# Side-chain changes in a nanobody designed against an AlpA family phage regulatory protein

## The starting design and its CDR loops

The starting design is a 119-residue nanobody (VHH) with no well-defined position on its target, an AlpA family phage regulatory protein from Alteromonadaceae. The structures and binding effects described here are computational predictions, not laboratory results.

Target sequence: MTDVTILRLPEVLLKSGSKRSTLWQHIKAGLFVPPIKLGGRSSGFIKHEVDAIIAAHAVGMDDKEVKDLVVKLVEKRKESASKLLQELVA

Starting nanobody: EVQLVESGGGLVQPGGSLRLSCAASGRTSSLLMVGWFRQAPGQEREFVALIQWRSGDTDYSDSAKGRFTISRDNAKNTVYLQMNSLKPEDTGVYFCAASSKSRPYITYWGQGTQVTVSS

The predicted pose of the binder on its target:
């Protein structure tokens, strides 16, 4: 099953133990995943991506390792979309 | 190192009110925020309200706005959720949750308190 659970900002702040400003700084620095748009002015975060970053911190990954993880998580978003589009065209 | 204990749940009629309490103990000086979540049977846990510890800034879910108020008592290290105009769809287990700057990426959860809105 590939259902995607979406978290809103308040839950992400609680799960990450971060202030809003700190979370934004981490996103800009590549230390956290960017939000996705949900339509209109709504945005959210993909739960498994948030959980992956939390797990990375729990096992003691440094900033470089976390940045590499974030890049991979965002690339996976794009790969999943590209794969679906290829299936529709084929 | 933060412990949370919820209280104030119970059975209430539609239109009624309840006040939930979340007493924090342990290293409460490093708290960043405290919030309330709820879970109805067969449903995913959902966000209800959040208060930032130092600033007192609040945030609410759409279902809570206008009916619920989150507040804190600094002297007692306690956060409250005042729930007014309760509806059957508010029924569920209400959990207090907190984050702390001393343990980033760790969420502390209480055991939950049952709220039942039924005639």
């Amino acid at each position: 099953m590939t259902d995607v659970t979406i978290l809103r900002l308040p839950e992400v702040l609680l799960k990450s133990g971060s202030k809003r400003s700190t979370l934004w700084q981490h996103i800009k620095a590549g230390l956290f995943v960017p939000p996705i748009k949900l339509g209109g002015r709504s945005s959210g975060f993909i739960k498994h991506e948030v959980d992956a970053i939390i797990a990375a911190h729990a096992v003691g990954m440094d900033d470089k390792e976390v940045k590499d993880l974030v890049v991979k998580l965002v690339e996976k978003r794009k790969e999943s979309a590209s794969k679906l589009l290829q299936e529709l065209v084929a | 190192e933060v412990q949370l204990v919820e209280s104030g749940g119970g059975l209430v009629q539609p239109g009624g009110s309840l006040r939930l309490s979340c007493a924090a103990s342990g290293r409460t000086s490093s708290l960043l925020m405290v919030g309330w979540f709820r879970q109805a049977p067969g449903q995913e846990r959902e966000f209800v309200a959040l208060i930032q510890w130092r600033s007192g800034d609040t945030d609410y879910s759409d279902s809570a706005k206008g009916r619920f108020t989150i507040s804190r008592d600094n002297a007692k290290n306690t956060v409250y959720l005042q729930m007014n105009s309760l509806k059957p769809e508010d029924t569920g287990v209400y959990f207090c949750a907190a984050s702390s700057k001393s343990r980033p990426y760790i969420t502390y959860w209480g055991q939950g308190t049952q709220v039942t809105v039924s005639s």

Residues are numbered sequentially along each chain, not by an antibody scheme. All changes are in the nanobody, and each mutant is built from and compared with the template, the best design so far.

The first mutant, L32E+T107V, adds a charge to CDR1 and removes a hydroxyl from CDR3, at positions with no assignable contacts. It underperforms in silico. Its placement is also uncertain, so contacts offer no explanation.

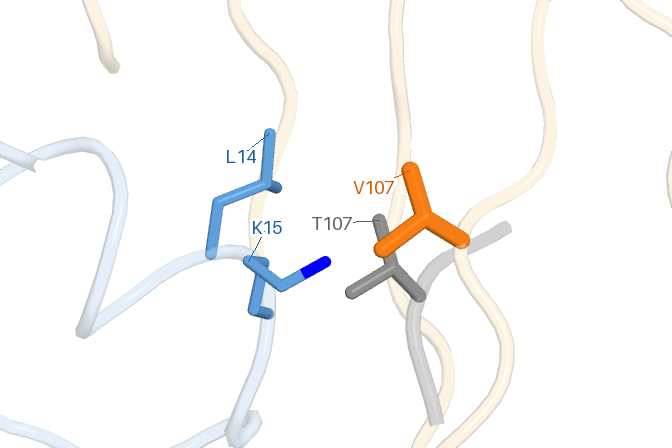
Close-up of T107V near target L14 and K15, with the old side chain in gray, the new one in orange and target residues in blue. Dashes in these pictures mark polar contacts in a single prediction; the text follows the consensus of the predictions, so the two can differ.

L50F+T107E replaces two residues without known partners, putting an aromatic ring in CDR2 and an acid in CDR3. Predicted affinity decreases, and the nanobody still finds no definite site.

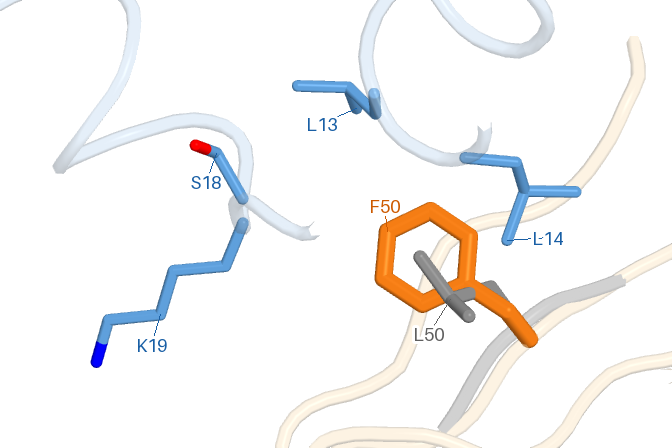
L50F with target L13, L14, S18 and K19, the old binder overlaid on the new pose.

D59N+I106W+T107Q neutralizes a CDR2 acid and enlarges two CDR3 residues, none with established contacts. The modelled interaction gets weaker. With no reliable arrangement to inspect, the cause remains open.

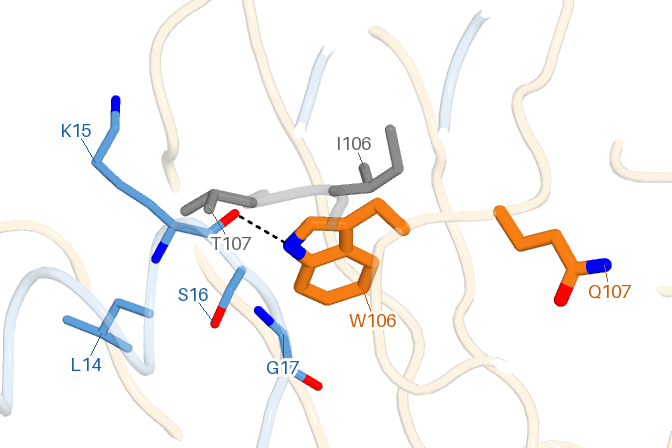
I106W and T107Q beside target L14, K15, S16 and G17.

In L32I+S99Y, a CDR1 leucine becomes its isomer and a CDR3 serine becomes a large aromatic residue, again with no prior contacts to go on. This mutant is predicted to bind worse, and its orientation is unresolved.

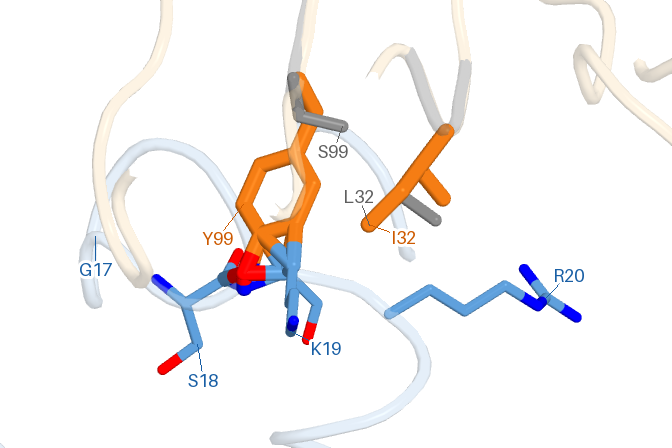
S99Y and L32I with target G17, S18, K19 and R20, the old binder overlaid on the new pose.

P104H+T107L exchanges a rigid proline and a polar threonine in CDR3, neither with a defined partner. Predicted affinity is lower, and no dependable complex emerges. The starting design remains the template.

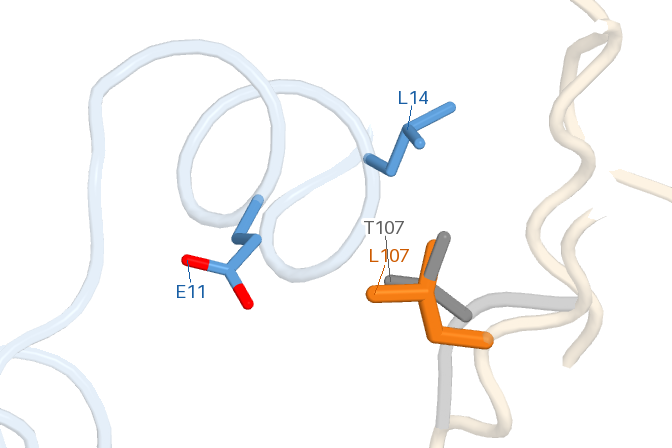
T107L near target E11 and L14, the old binder overlaid on the new pose.

## CDR2 and the neighboring loops

D57W+S100D+K101E replaces a CDR2 aspartate with tryptophan and makes two CDR3 positions acidic. The old residues have no identifiable contacts. Predicted affinity increases greatly, and the mutant becomes the template.

The nanobody now adopts a defined pose, with W57 lying against target K19 and R20. A broad indole ring suits these residues, whose long hydrocarbon stems offer a packing surface and whose positive ends can interact with an aromatic face. D100 and E101 make no persistent contact, although their charge may complement this basic region from a distance. W57 is the most visible candidate for the gain, but its contribution is not isolated.

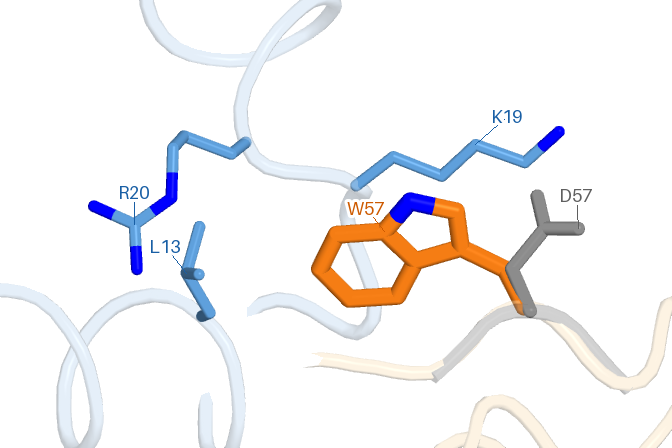
D57W with target L13, K19 and R20, the old binder overlaid on the new pose.

L32V+G35L+S99A alters CDR1 and CDR3. In the template, L32 rests on target G17 and G35 grazes target L14, while S99 hydrogen-bonds to the L14 backbone and lies against target K15. The modelled interaction gets much weaker, and the defined pose is lost. Alanine lacks the hydroxyl for that hydrogen bond, and leucine at 35 may crowd L14. Either could contribute, as could the shorter residue at 32.

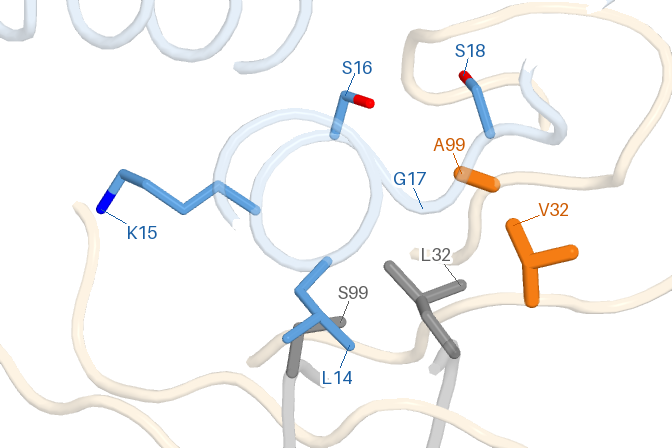
L32V and S99A beside the target stretch from L14 to S18.

R54S+I106T places small hydroxyl-bearing residues in CDR2 and CDR3, where neither original has a steady target contact. The mutant outperforms the template in silico and replaces it. S54 stays off the target, T106 just reaches target K15, and nanobody L32 no longer packs against target G17. These contacts do not explain the gain, though removing an arginine might reduce repulsion from the basic site.

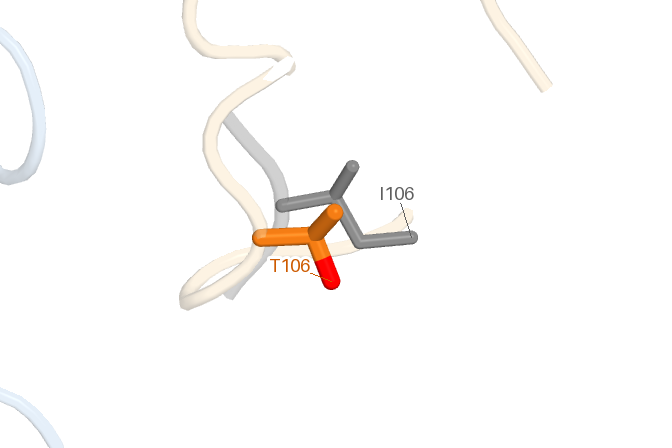
Close-up of I106T, with no target residue near enough to be drawn.

W57L+A98V exchanges the CDR2 ring lying on target K19 and R20 for an aliphatic chain and enlarges a CDR3 alanine that brushes target L14. Predicted affinity is far lower, with no reliable placement. Leucine is hydrophobic but lacks a broad, flat face, so it probably covers the two basic residues poorly. The added bulk at 98 may also matter.

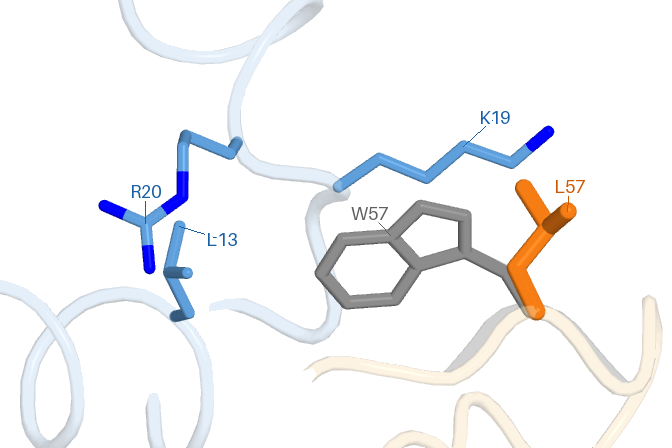
W57L with target L13, K19 and R20, the mutant overlaid on the template's pose.

S55N+T106I changes a CDR2 serine at the edge of target K19 and restores isoleucine where threonine skims target K15. It is predicted to bind much worse and loses its defined position. Such light contacts do not account for so large an effect. An earlier template docked with I106, which casts some suspicion on N55 or on the combination.

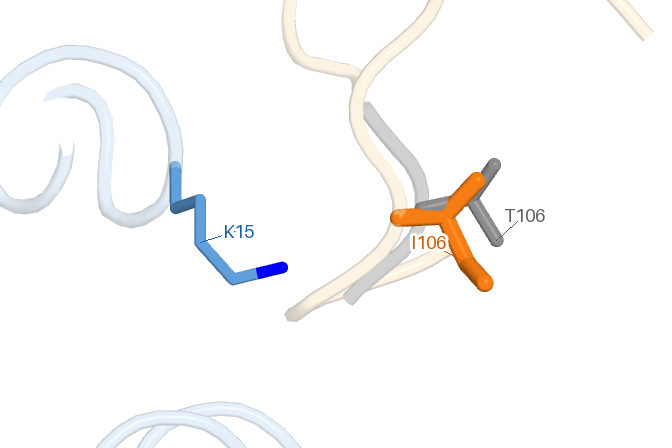
T106I beside target K15, the mutant overlaid on the template's pose.

## CDR3 and the adjoining surface

G35Y+W57S+Y105W involves all three loops. G35 lightly touches target L14, and W57 covers target K19 and R20. Y105 hydrogen-bonds through its backbone to target K15 and lays its ring against target D51 and A55. Predicted affinity decreases sharply, leaving no trustworthy pose. Serine cannot replace the packing surface of W57, and the larger rings at 35 and 105 may be hard to accommodate. These effects cannot be separated.

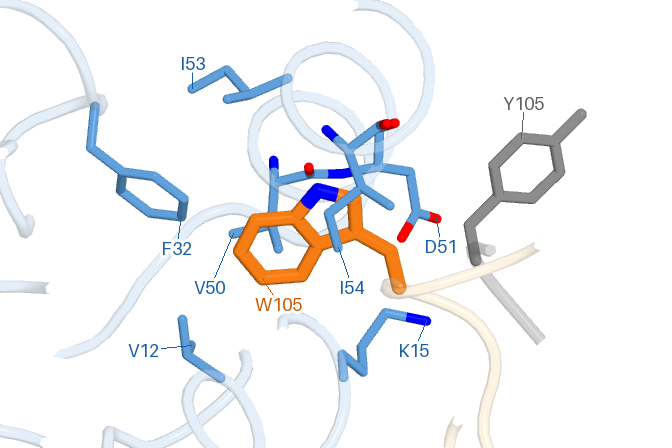
Y105W among target residues including K15, F32, D51 and I54, the mutant overlaid on the template's pose.

L32A+D59A+T107P also spans the three loops. L32 grazes target S16 and G17, D59 forms a salt bridge with target R20, and T107 brushes target L14 and K15. The mutant underperforms by a wide margin in silico, and its placement becomes uncertain. Removing the acid that pairs with R20 is a plausible cause, though proline could also distort CDR3.

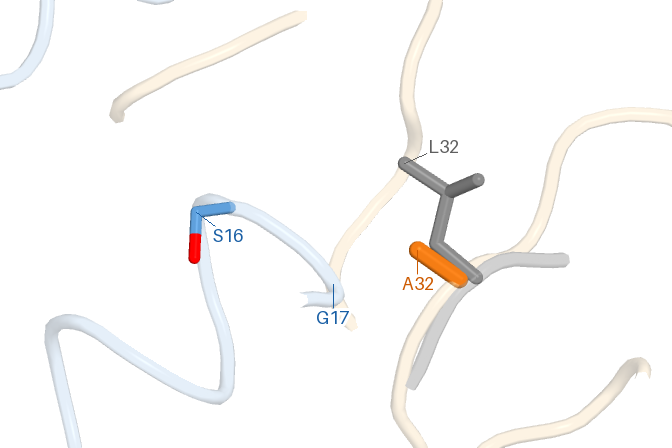
L32A near target S16 and G17, the mutant overlaid on the template's pose.

A97P+S99L+Y105P is confined to CDR3. A97 borders target L14, S99 bonds to the L14 backbone and packs against target K15, and Y105 contacts target K15, D51 and A55. The modelled interaction becomes far weaker, with no settled pose. Leucine has no hydroxyl, while proline restricts the backbone and lacks an amide hydrogen, so the loop may lose both its shape and its hydrogen bonds.

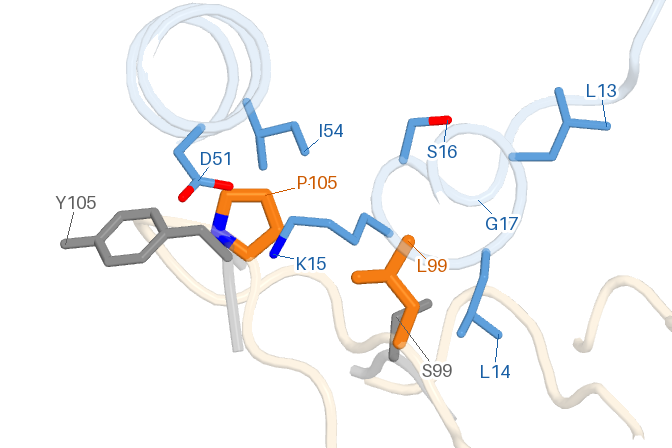
S99L and Y105P with target residues including L14, K15, D51 and I54, the mutant overlaid on the template's pose.

In V34I+Q52S+A98H, the replaced V34 and A98 only skim target L14, whereas Q52 in CDR2 hydrogen-bonds to the backbone of target G17 and lies against target K19. Predicted affinity is lower.

The nanobody stays docked, with H98 grazing L14 but neither I34 nor S52 holding a steady contact. Its L32, W57 and S99 gain packing on target G17, S18 and L14, respectively, while M33, W57 and P104 lose it on target S18, R20 and A58. Serine is probably too short to reach the G17 backbone, and the new contacts apparently do not make up for the losses.

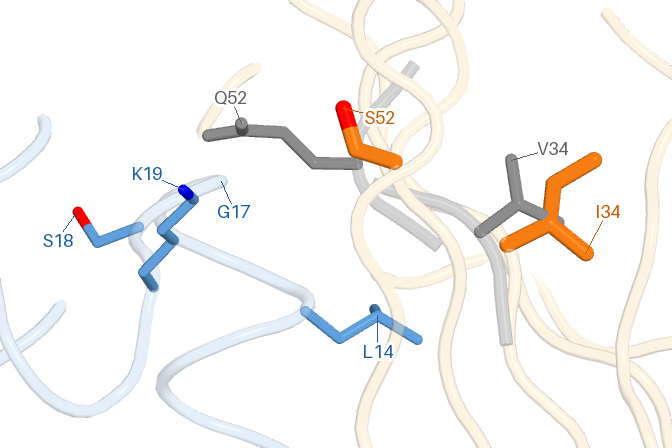
Q52S and V34I with target L14, G17, S18 and K19.

S99T+Y105G adds a methyl group to the serine that bonds to the target L14 backbone and touches K15, and removes the ring lying on target D51 and A55. Predicted affinity is higher, and the mutant is carried forward as the template.

T99 keeps the hydrogen bond and now packs against both L14 and K15, and nanobody T107 also settles onto L14. G105 gives up the ring contacts but retains its backbone bond to K15, showing that the tyrosine side chain is dispensable in this setting. The gain may reflect closer packing around L14, helped by the methyl group, a more flexible loop or both.

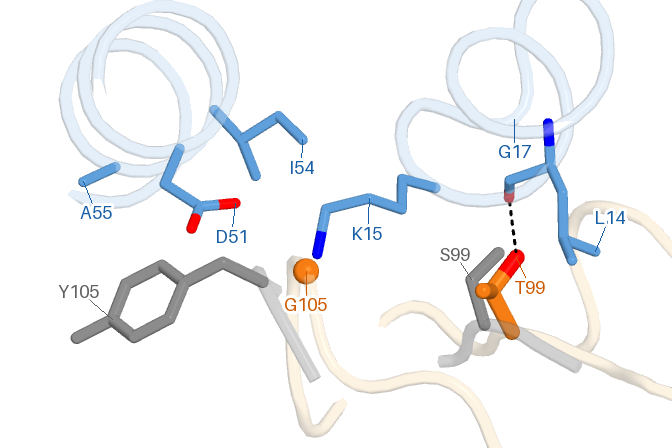
Y105G and S99T with target residues including L14, K15, D51 and A55.

L32V+L50T+G105S changes one residue in each loop. L32 lightly touches target G17, L50 packs against target P10, L13 and L14, and G105 bonds through its backbone to target K15. This mutant is predicted to bind far worse and has no well-defined pose. Threonine is shorter and more polar than leucine and probably covers that hydrophobic patch poorly. Size alone is an unlikely problem at 105, where tyrosine fitted earlier, but neither S105 nor V32 can be excluded as a cause.

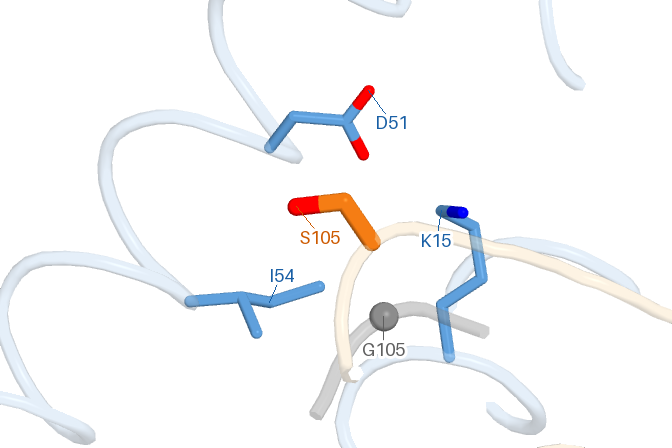
G105S beside target K15, D51 and I54.

## The interface as a whole

The best design overall carries R54S+D57W+S99T+S100D+K101E+Y105G+I106T. Its predicted affinity is far higher than that of the starting design, although its modelled interface is only moderately certain.

Final nanobody: EVQLVESGGGLVQPGGSLRLSCAASGRTSSLLMVGWFRQAPGQEREFVALIQWSSGWTDYSDSAKGRFTISRDNAKNTVYLQMNSLKPEDTGVYFCAATDESRPGTTYWGQGTQVTVSS

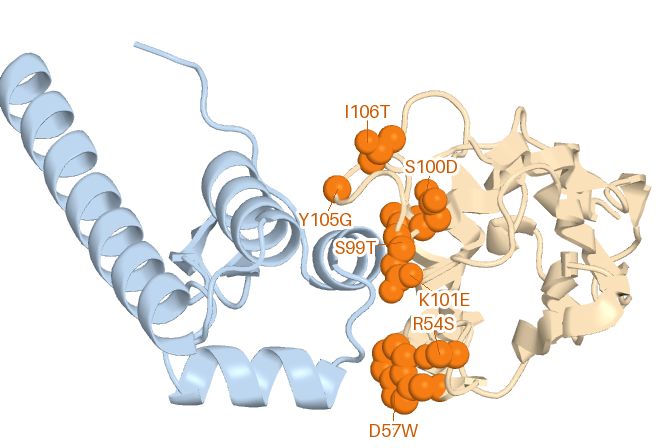
The final complex, with the target in pale blue, the nanobody in pale orange and side chains that differ from the start as orange spheres.

The predictions favor a hydrophobic surface around target L14, which lies on a helix with P10 and L13. Nanobody L50 packs against all three, supported by M33 on L13 and L14, framework F47 on P10, and framework F37, A97, T99 and T107 on L14. Nanobody P104 extends the interface to target A58.

Around this patch, the models favor hydrogen bonds to the target's backbone at L14 and G17: a small hydroxyl-bearing residue at nanobody position 99 and a long polar one, such as glutamine, at 52. Position 105 bonds to target K15 through its own backbone and needs no large side chain. The basic target residues K19 and R20 are best matched by a broad aromatic ring at 57, with an acid at 59 to pair with R20.

The predictions argue against shrinking 57 or 52, removing the hydroxyl at 99 or the charge at 59, making 50 polar, adding bulk at 35 or 98, and introducing prolines at 97, 105 or 107. Each of these changes appears only in combination with others, so they are inferred cautions and not individually established rules.